Mutating a nanobody against Shewanella avidin

The surface covered by the nanobody was a stretch of neighboring strands, bordered by loops, on an avidin/streptavidin protein from Shewanella denitrificans. It offered a mixture of nonpolar and polar side chains.

Target sequence: MAMAQELTAMSAWVNQDGSTLYINSINAQGELTGSYINRAAGFACQNSPYPVNGWVFGTAISFSTKWLNSVESCNSITSWSGFYINTGGQGKISTLWQLVVNGSSSPSQILKGQDVFSQTSA

Starting nanobody: QVQLVESGGGLVQAGGSLRLSCAASGFTISNYMVYWYRQAPGKEREWVAAIFVPLNVREYADSVKGRFTISRDNAKNTVYLQMNSLKPEDTAVYYCYVNISGDYWGQGTQVTVSA

Every structure and outcome here was computed rather than measured, with binding judged from predicted interfaces. Numbering runs sequentially along each chain, without an antibody scheme. Each mutant was built on the running best and compared with it.

We began with Tyr35→Phe in the binder's CDR1, where the tyrosine hydrogen-bonded to target Ser35 and rested on Pro49. The mutant behaved as an improved binder in the prediction and became the running best. Phenylalanine kept the Pro49 contact without the hydrogen bond, suggesting that the hydroxyl did not repay the cost of shedding its water.

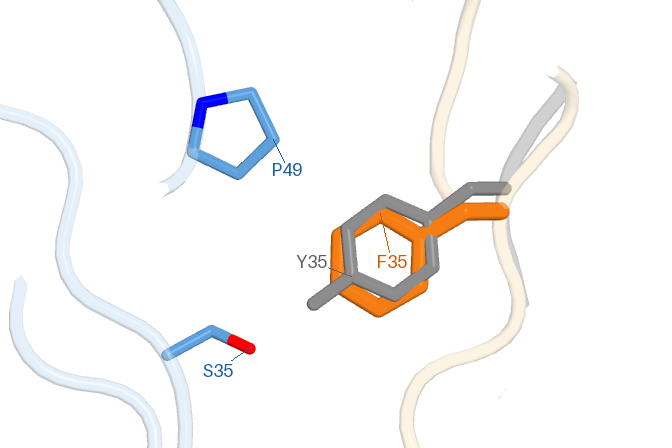
Tyr35→Phe beside target Ser35 and Pro49, with the old side chain gray, the new one orange and target residues blue. The close-ups each come from a single predicted structure, whose polar contacts are dashed; the description keeps to bonds found in a majority of the models.

Next came Met33→Tyr, at a CDR1 residue lying against target Tyr22. According to the structural model, it sharply decreased binding. No reliable pose emerged, perhaps because a rigid ring could not fit where flexible methionine had.

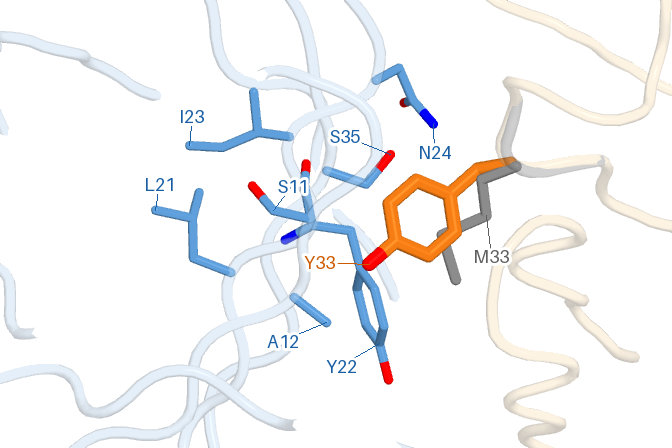
Met33→Tyr, overlaid on the earlier pose, near target Tyr22 and Asn24.

Met33→Phe/Phe52→Met/Pro54→Val extended into CDR2. Binder Met33 touched target Tyr22, Phe52 covered Met10, Ser11, Ala12 and Tyr22, and Pro54 met Met10. The predicted consequence was that binding worsened greatly. The model could not place this mutant with confidence, and no single mutation could be blamed.

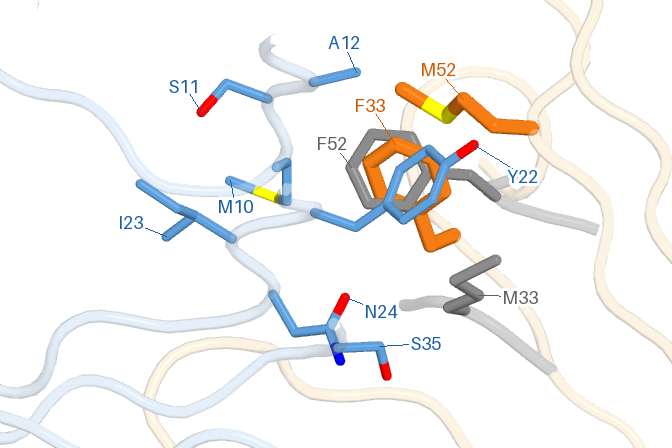
Phe52→Met and Met33→Phe near target Met10, Ala12 and Tyr22.

Phe52→Ser/Asn99→His changed that same CDR2 ring and a CDR3 residue that grazed target Pro51. The mutant behaved as a severely compromised binder in the model, with no dependable pose. Serine would leave much nonpolar surface uncovered, although the histidine may also have mattered.

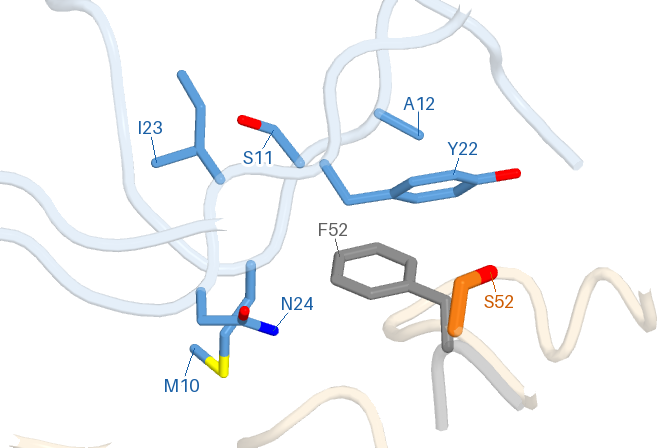
Phe52→Ser, overlaid on the earlier pose, near target Met10, Ala12 and Tyr22.

In Asn31→Arg/Val57→Met, the old CDR1 asparagine lay against target Met10 and the CDR2 valine against Tyr22. According to the model, the pair increased binding, and both were carried forward. Arg31 stayed on Met10, while Met57 kept Tyr22 and also reached Ala12, Thr120 and Ala122. That longer nonpolar reach was a plausible explanation, though neither mutation was tested alone.

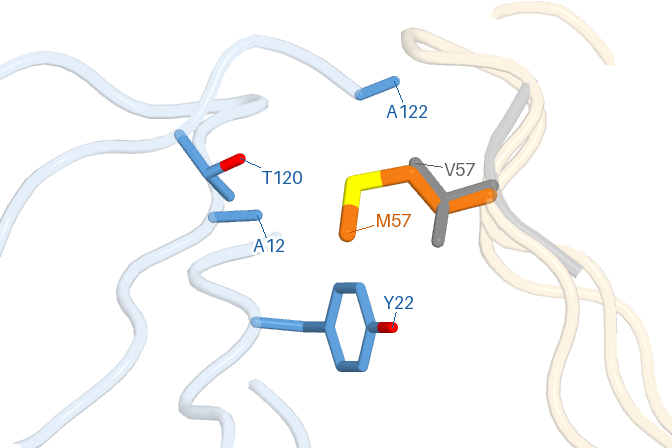
Val57→Met with target Ala12, Tyr22, Thr120 and Ala122.

Phe52→Leu replaced only the binder ring, which now sat on target Met10, Ser11 and Tyr22. Here the computed binding worsened steeply, and no convincing complex formed. Greasiness alone was apparently insufficient, as leucine lacks the broad, flat face of phenylalanine.

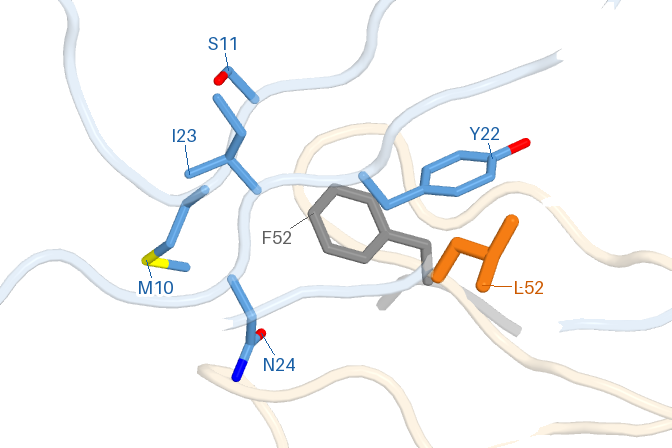
Phe52→Leu near target Met10, Ser11 and Tyr22.

Arg31→Ser/Phe35→Thr/Phe52→Tyr altered the binder's contacts with target Met10, with Pro49, and with the patch around Tyr22, respectively. This mutant was predicted to be a badly compromised binder. Its placement was uncertain, so contacts could not tell us which mutation mattered.

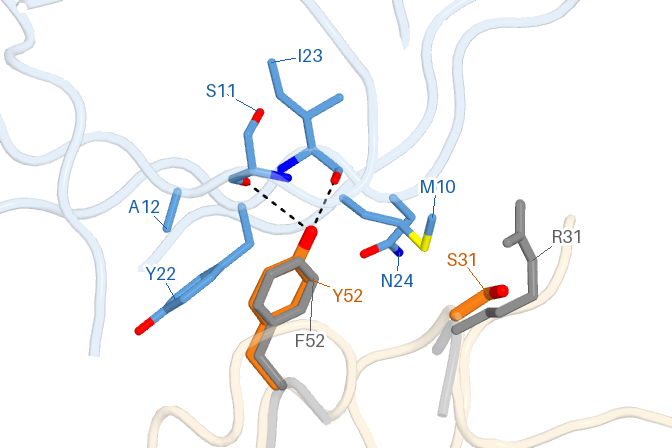
Phe52→Tyr and Arg31→Ser near target Met10, Ser11 and Tyr22.

Phe52→Tyr then came alone, adding a hydroxyl to the ring that covered target Met10, Ser11 and Tyr22. The structural model had it decreasing binding drastically, again without a trustworthy pose. This mutation could thus have accounted for the preceding loss by itself. The site probably had no room or polar partner for the hydroxyl.

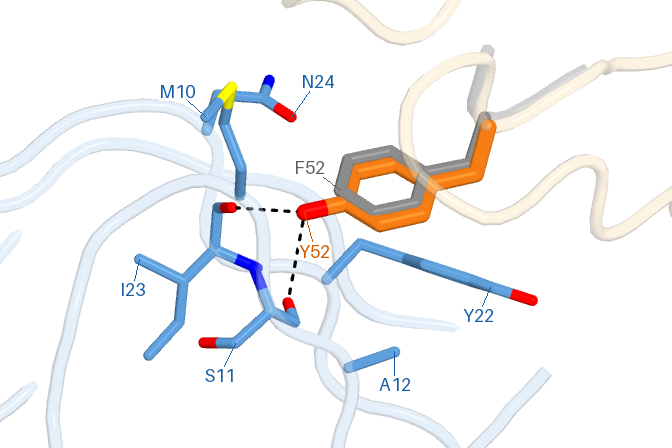
Phe52→Tyr near target Met10, Ala12 and Tyr22.

With Tyr32→Leu/Phe52→Met/Leu55→Tyr, the binder traded a faint CDR1 contact with target Asn24, that same ring, and a CDR2 leucine lying on Ser11 and Ala12. The consequence, as modelled, was far worse binding and no credible pose. Losing Phe52 was a likely contributor, but the other mutations could not be cleared.

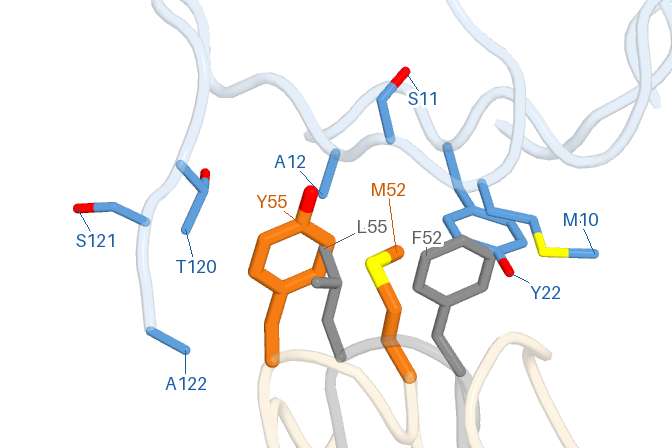
Leu55→Tyr and Phe52→Met near target Ser11, Ala12, Tyr22 and Ala122.

Then came Arg31→Gln/Tyr32→Ser/Ile100→Arg. Binder Arg31 leaned on target Met10, Tyr32 brushed Asn24, and Ile100 in CDR3 had no consistent partner. The mutant behaved as an improved binder in the prediction and became the running best. Gln31 and Ser32 only skimmed Met10, and Arg100 also lacked a steady partner. Binder Leu55 left target Ser11 and Ala12 and now lay against Thr120 and Ala122. These contacts did not explain the gain.

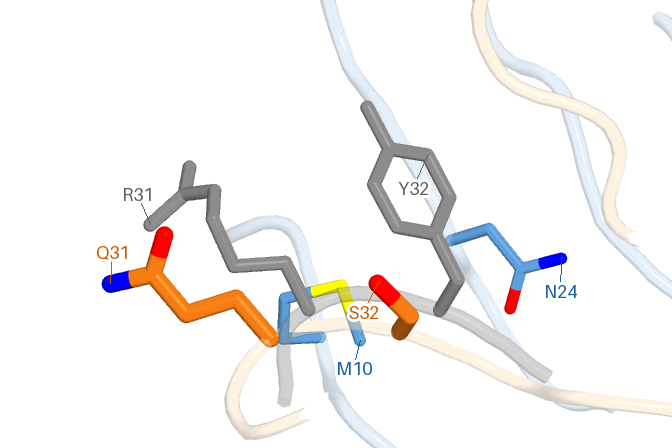
Arg31→Gln and Tyr32→Ser with target Met10 and Asn24.

Gln31→Asp/Phe52→Trp/Leu55→Gly changed the binder's light touch on target Met10, its ring over Met10, Ser11, Ala12 and Tyr22, and its leucine on Thr120 and Ala122. According to the model, binding decreased heavily. No pose was secure. Tryptophan may have been too bulky and glycine too small, but their effects were not separated.

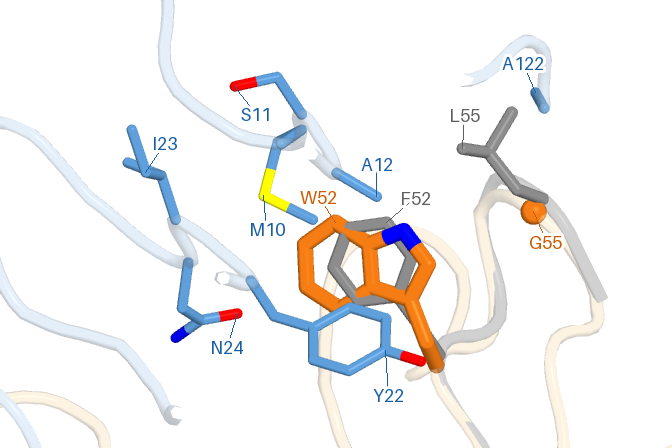
Phe52→Trp and Leu55→Gly near target Met10, Tyr22 and Ala122.

Pro54→Thr replaced the CDR2 proline resting on target Met10. For this mutation, predicted binding worsened. Threonine still reached Met10, so the cost may have come from losing the proline ring's restraint on the loop.

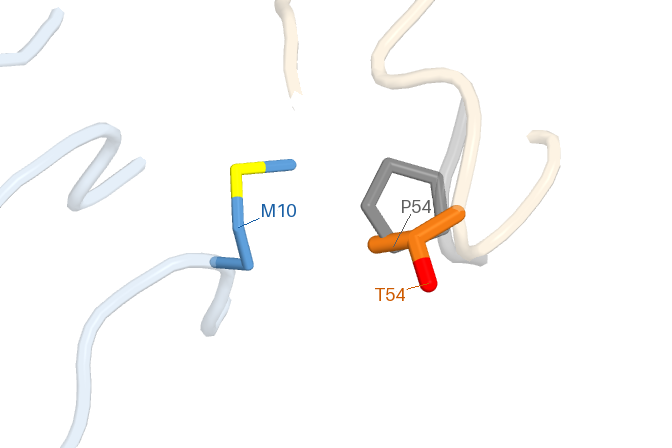
Pro54→Thr beside target Met10.

Phe35→Tyr returned the hydroxyl to the binder ring on target Pro49. The mutant behaved as a compromised binder in the model. The hydrogen bond to target Ser35 reappeared and the Pro49 contact remained. Phenylalanine had now been favored in two backgrounds, supporting the idea that this bond cost more than it returned.

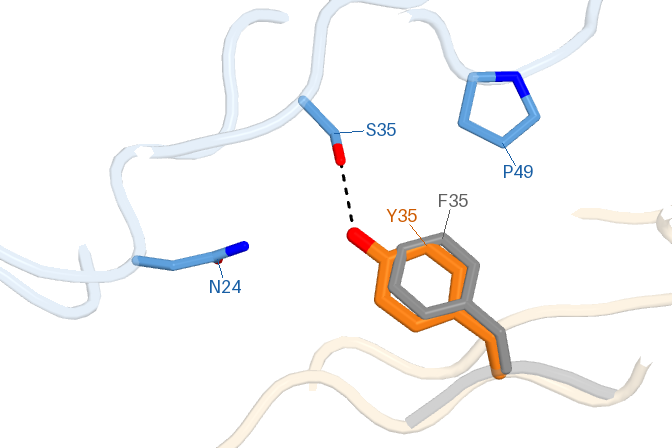
Phe35→Tyr with target Asn24, Ser35 and Pro49.

Pro54→Ile/Leu55→Ile/Glu59→Asp lay entirely in CDR2. The proline touched target Met10, and the leucine Thr120 and Ala122. The glutamate lay against Tyr22 and Ile37, hydrogen-bonded to Tyr22 and formed a salt bridge with Arg39. According to the model, the combination greatly decreased binding, leaving the pose unresolved. Shorter aspartate might have missed its partners, although the isoleucines could equally have disturbed the loop.

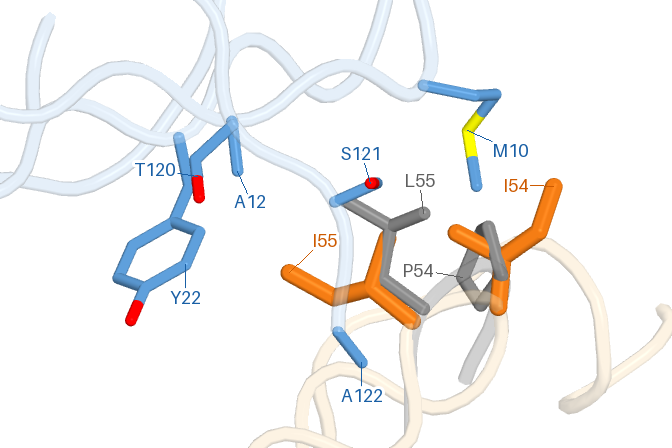
Leu55→Ile and Pro54→Ile near target Met10, Thr120 and Ala122.

Leu55→Gln put a polar side chain where the binder's leucine met target Thr120 and Ala122. The computed result was that binding worsened. Glutamine hydrogen-bonded to both the backbone and side chain of Thr120 and touched Ser121 and Ala122. Near the target's chain end, such bonds probably offered little over bonds to water.

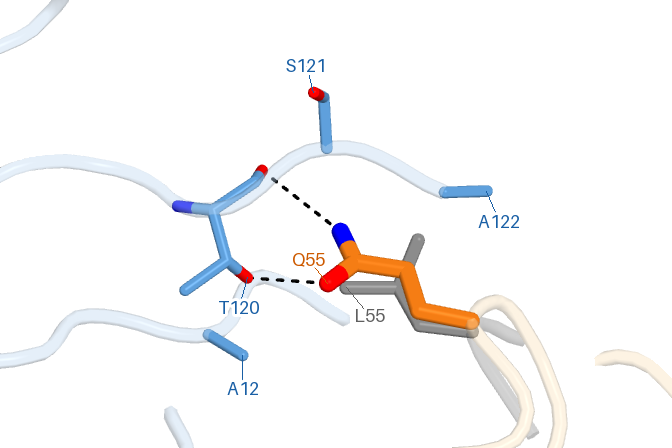
Leu55→Gln with target Ala12, Thr120, Ser121 and Ala122.

Met57→Tyr exchanged the binder side chain spanning target Ala12, Tyr22 and Thr120. The mutant was modelled as a severely compromised binder and could not be positioned reliably. A site that had accepted valine and methionine may have been too tight for a ring.

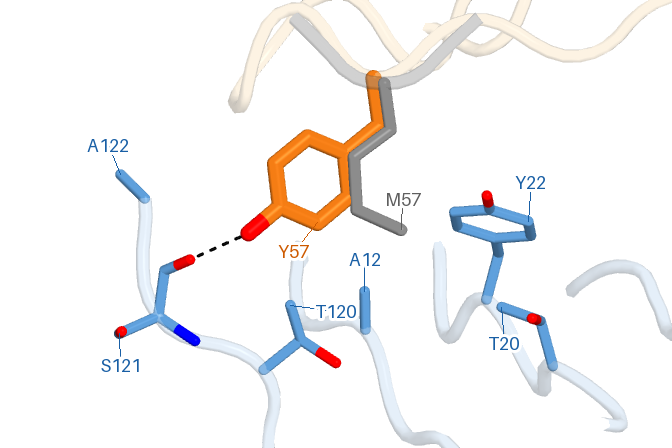
Met57→Tyr near target Ala12, Tyr22 and Thr120.

Pro54→Gly removed the binder side chain touching target Met10. According to the structural model, it sharply decreased binding. Glycine held no steady contact, and a new backbone hydrogen bond between framework Arg45 and target Ser70 did not compensate. Threonine had kept the contact and suffered less, suggesting that both packing and loop stiffness mattered.

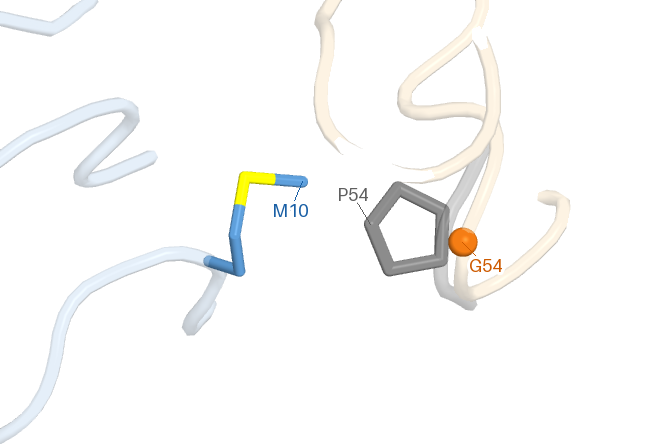
Pro54→Gly beside target Met10.

The best design overall was therefore the one completed by Arg31→Gln/Tyr32→Ser/Ile100→Arg. Relative to the start it carried Asn31→Gln/Tyr32→Ser/Tyr35→Phe/Val57→Met/Ile100→Arg. Its predicted binding was far better, although the modelled interface was only moderately confident.

Final nanobody: QVQLVESGGGLVQAGGSLRLSCAASGFTISQSMVFWYRQAPGKEREWVAAIFVPLNMREYADSVKGRFTISRDNAKNTVYLQMNSLKPEDTAVYYCYVNRSGDYWGQGTQVTVSA

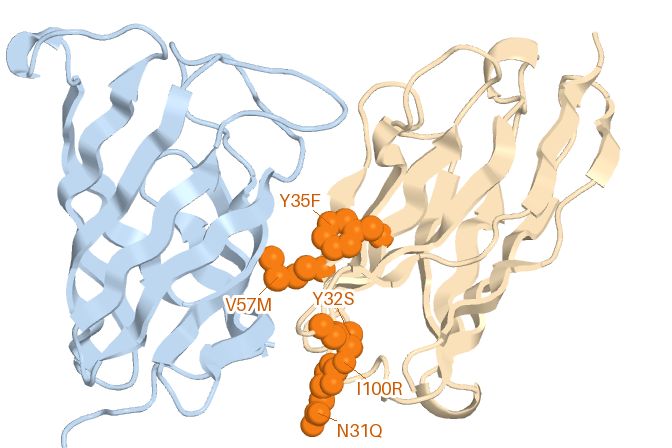
The final complex, with the target pale blue, the binder pale orange and side chains differing from the start as orange spheres.

So what did this target want? The predictions favored a closely fitted, largely nonpolar CDR2, centered on binder Phe52 over target Met10, Ser11, Ala12 and Tyr22. Around it, they favored rigid Pro54 on Met10, nonpolar Leu55 on Thr120 and Ala122, and flexible methionines at binder positions 33 and 57 against Tyr22. Target Pro49 was best served by the plain ring of binder Phe35, with framework Trp47 alongside. Binder Glu59 supplied a long acidic side chain reaching target Tyr22 and Arg39, though neither it nor Trp47 was tested alone.

The predictions argued against replacing binder Phe52, even with leucine or tyrosine, against tyrosine at 33 or 57, and against loosening the loop at 54. They also disfavored trading nonpolar side chains at binder positions 35 and 55 for polar ones, even when those made extra hydrogen bonds.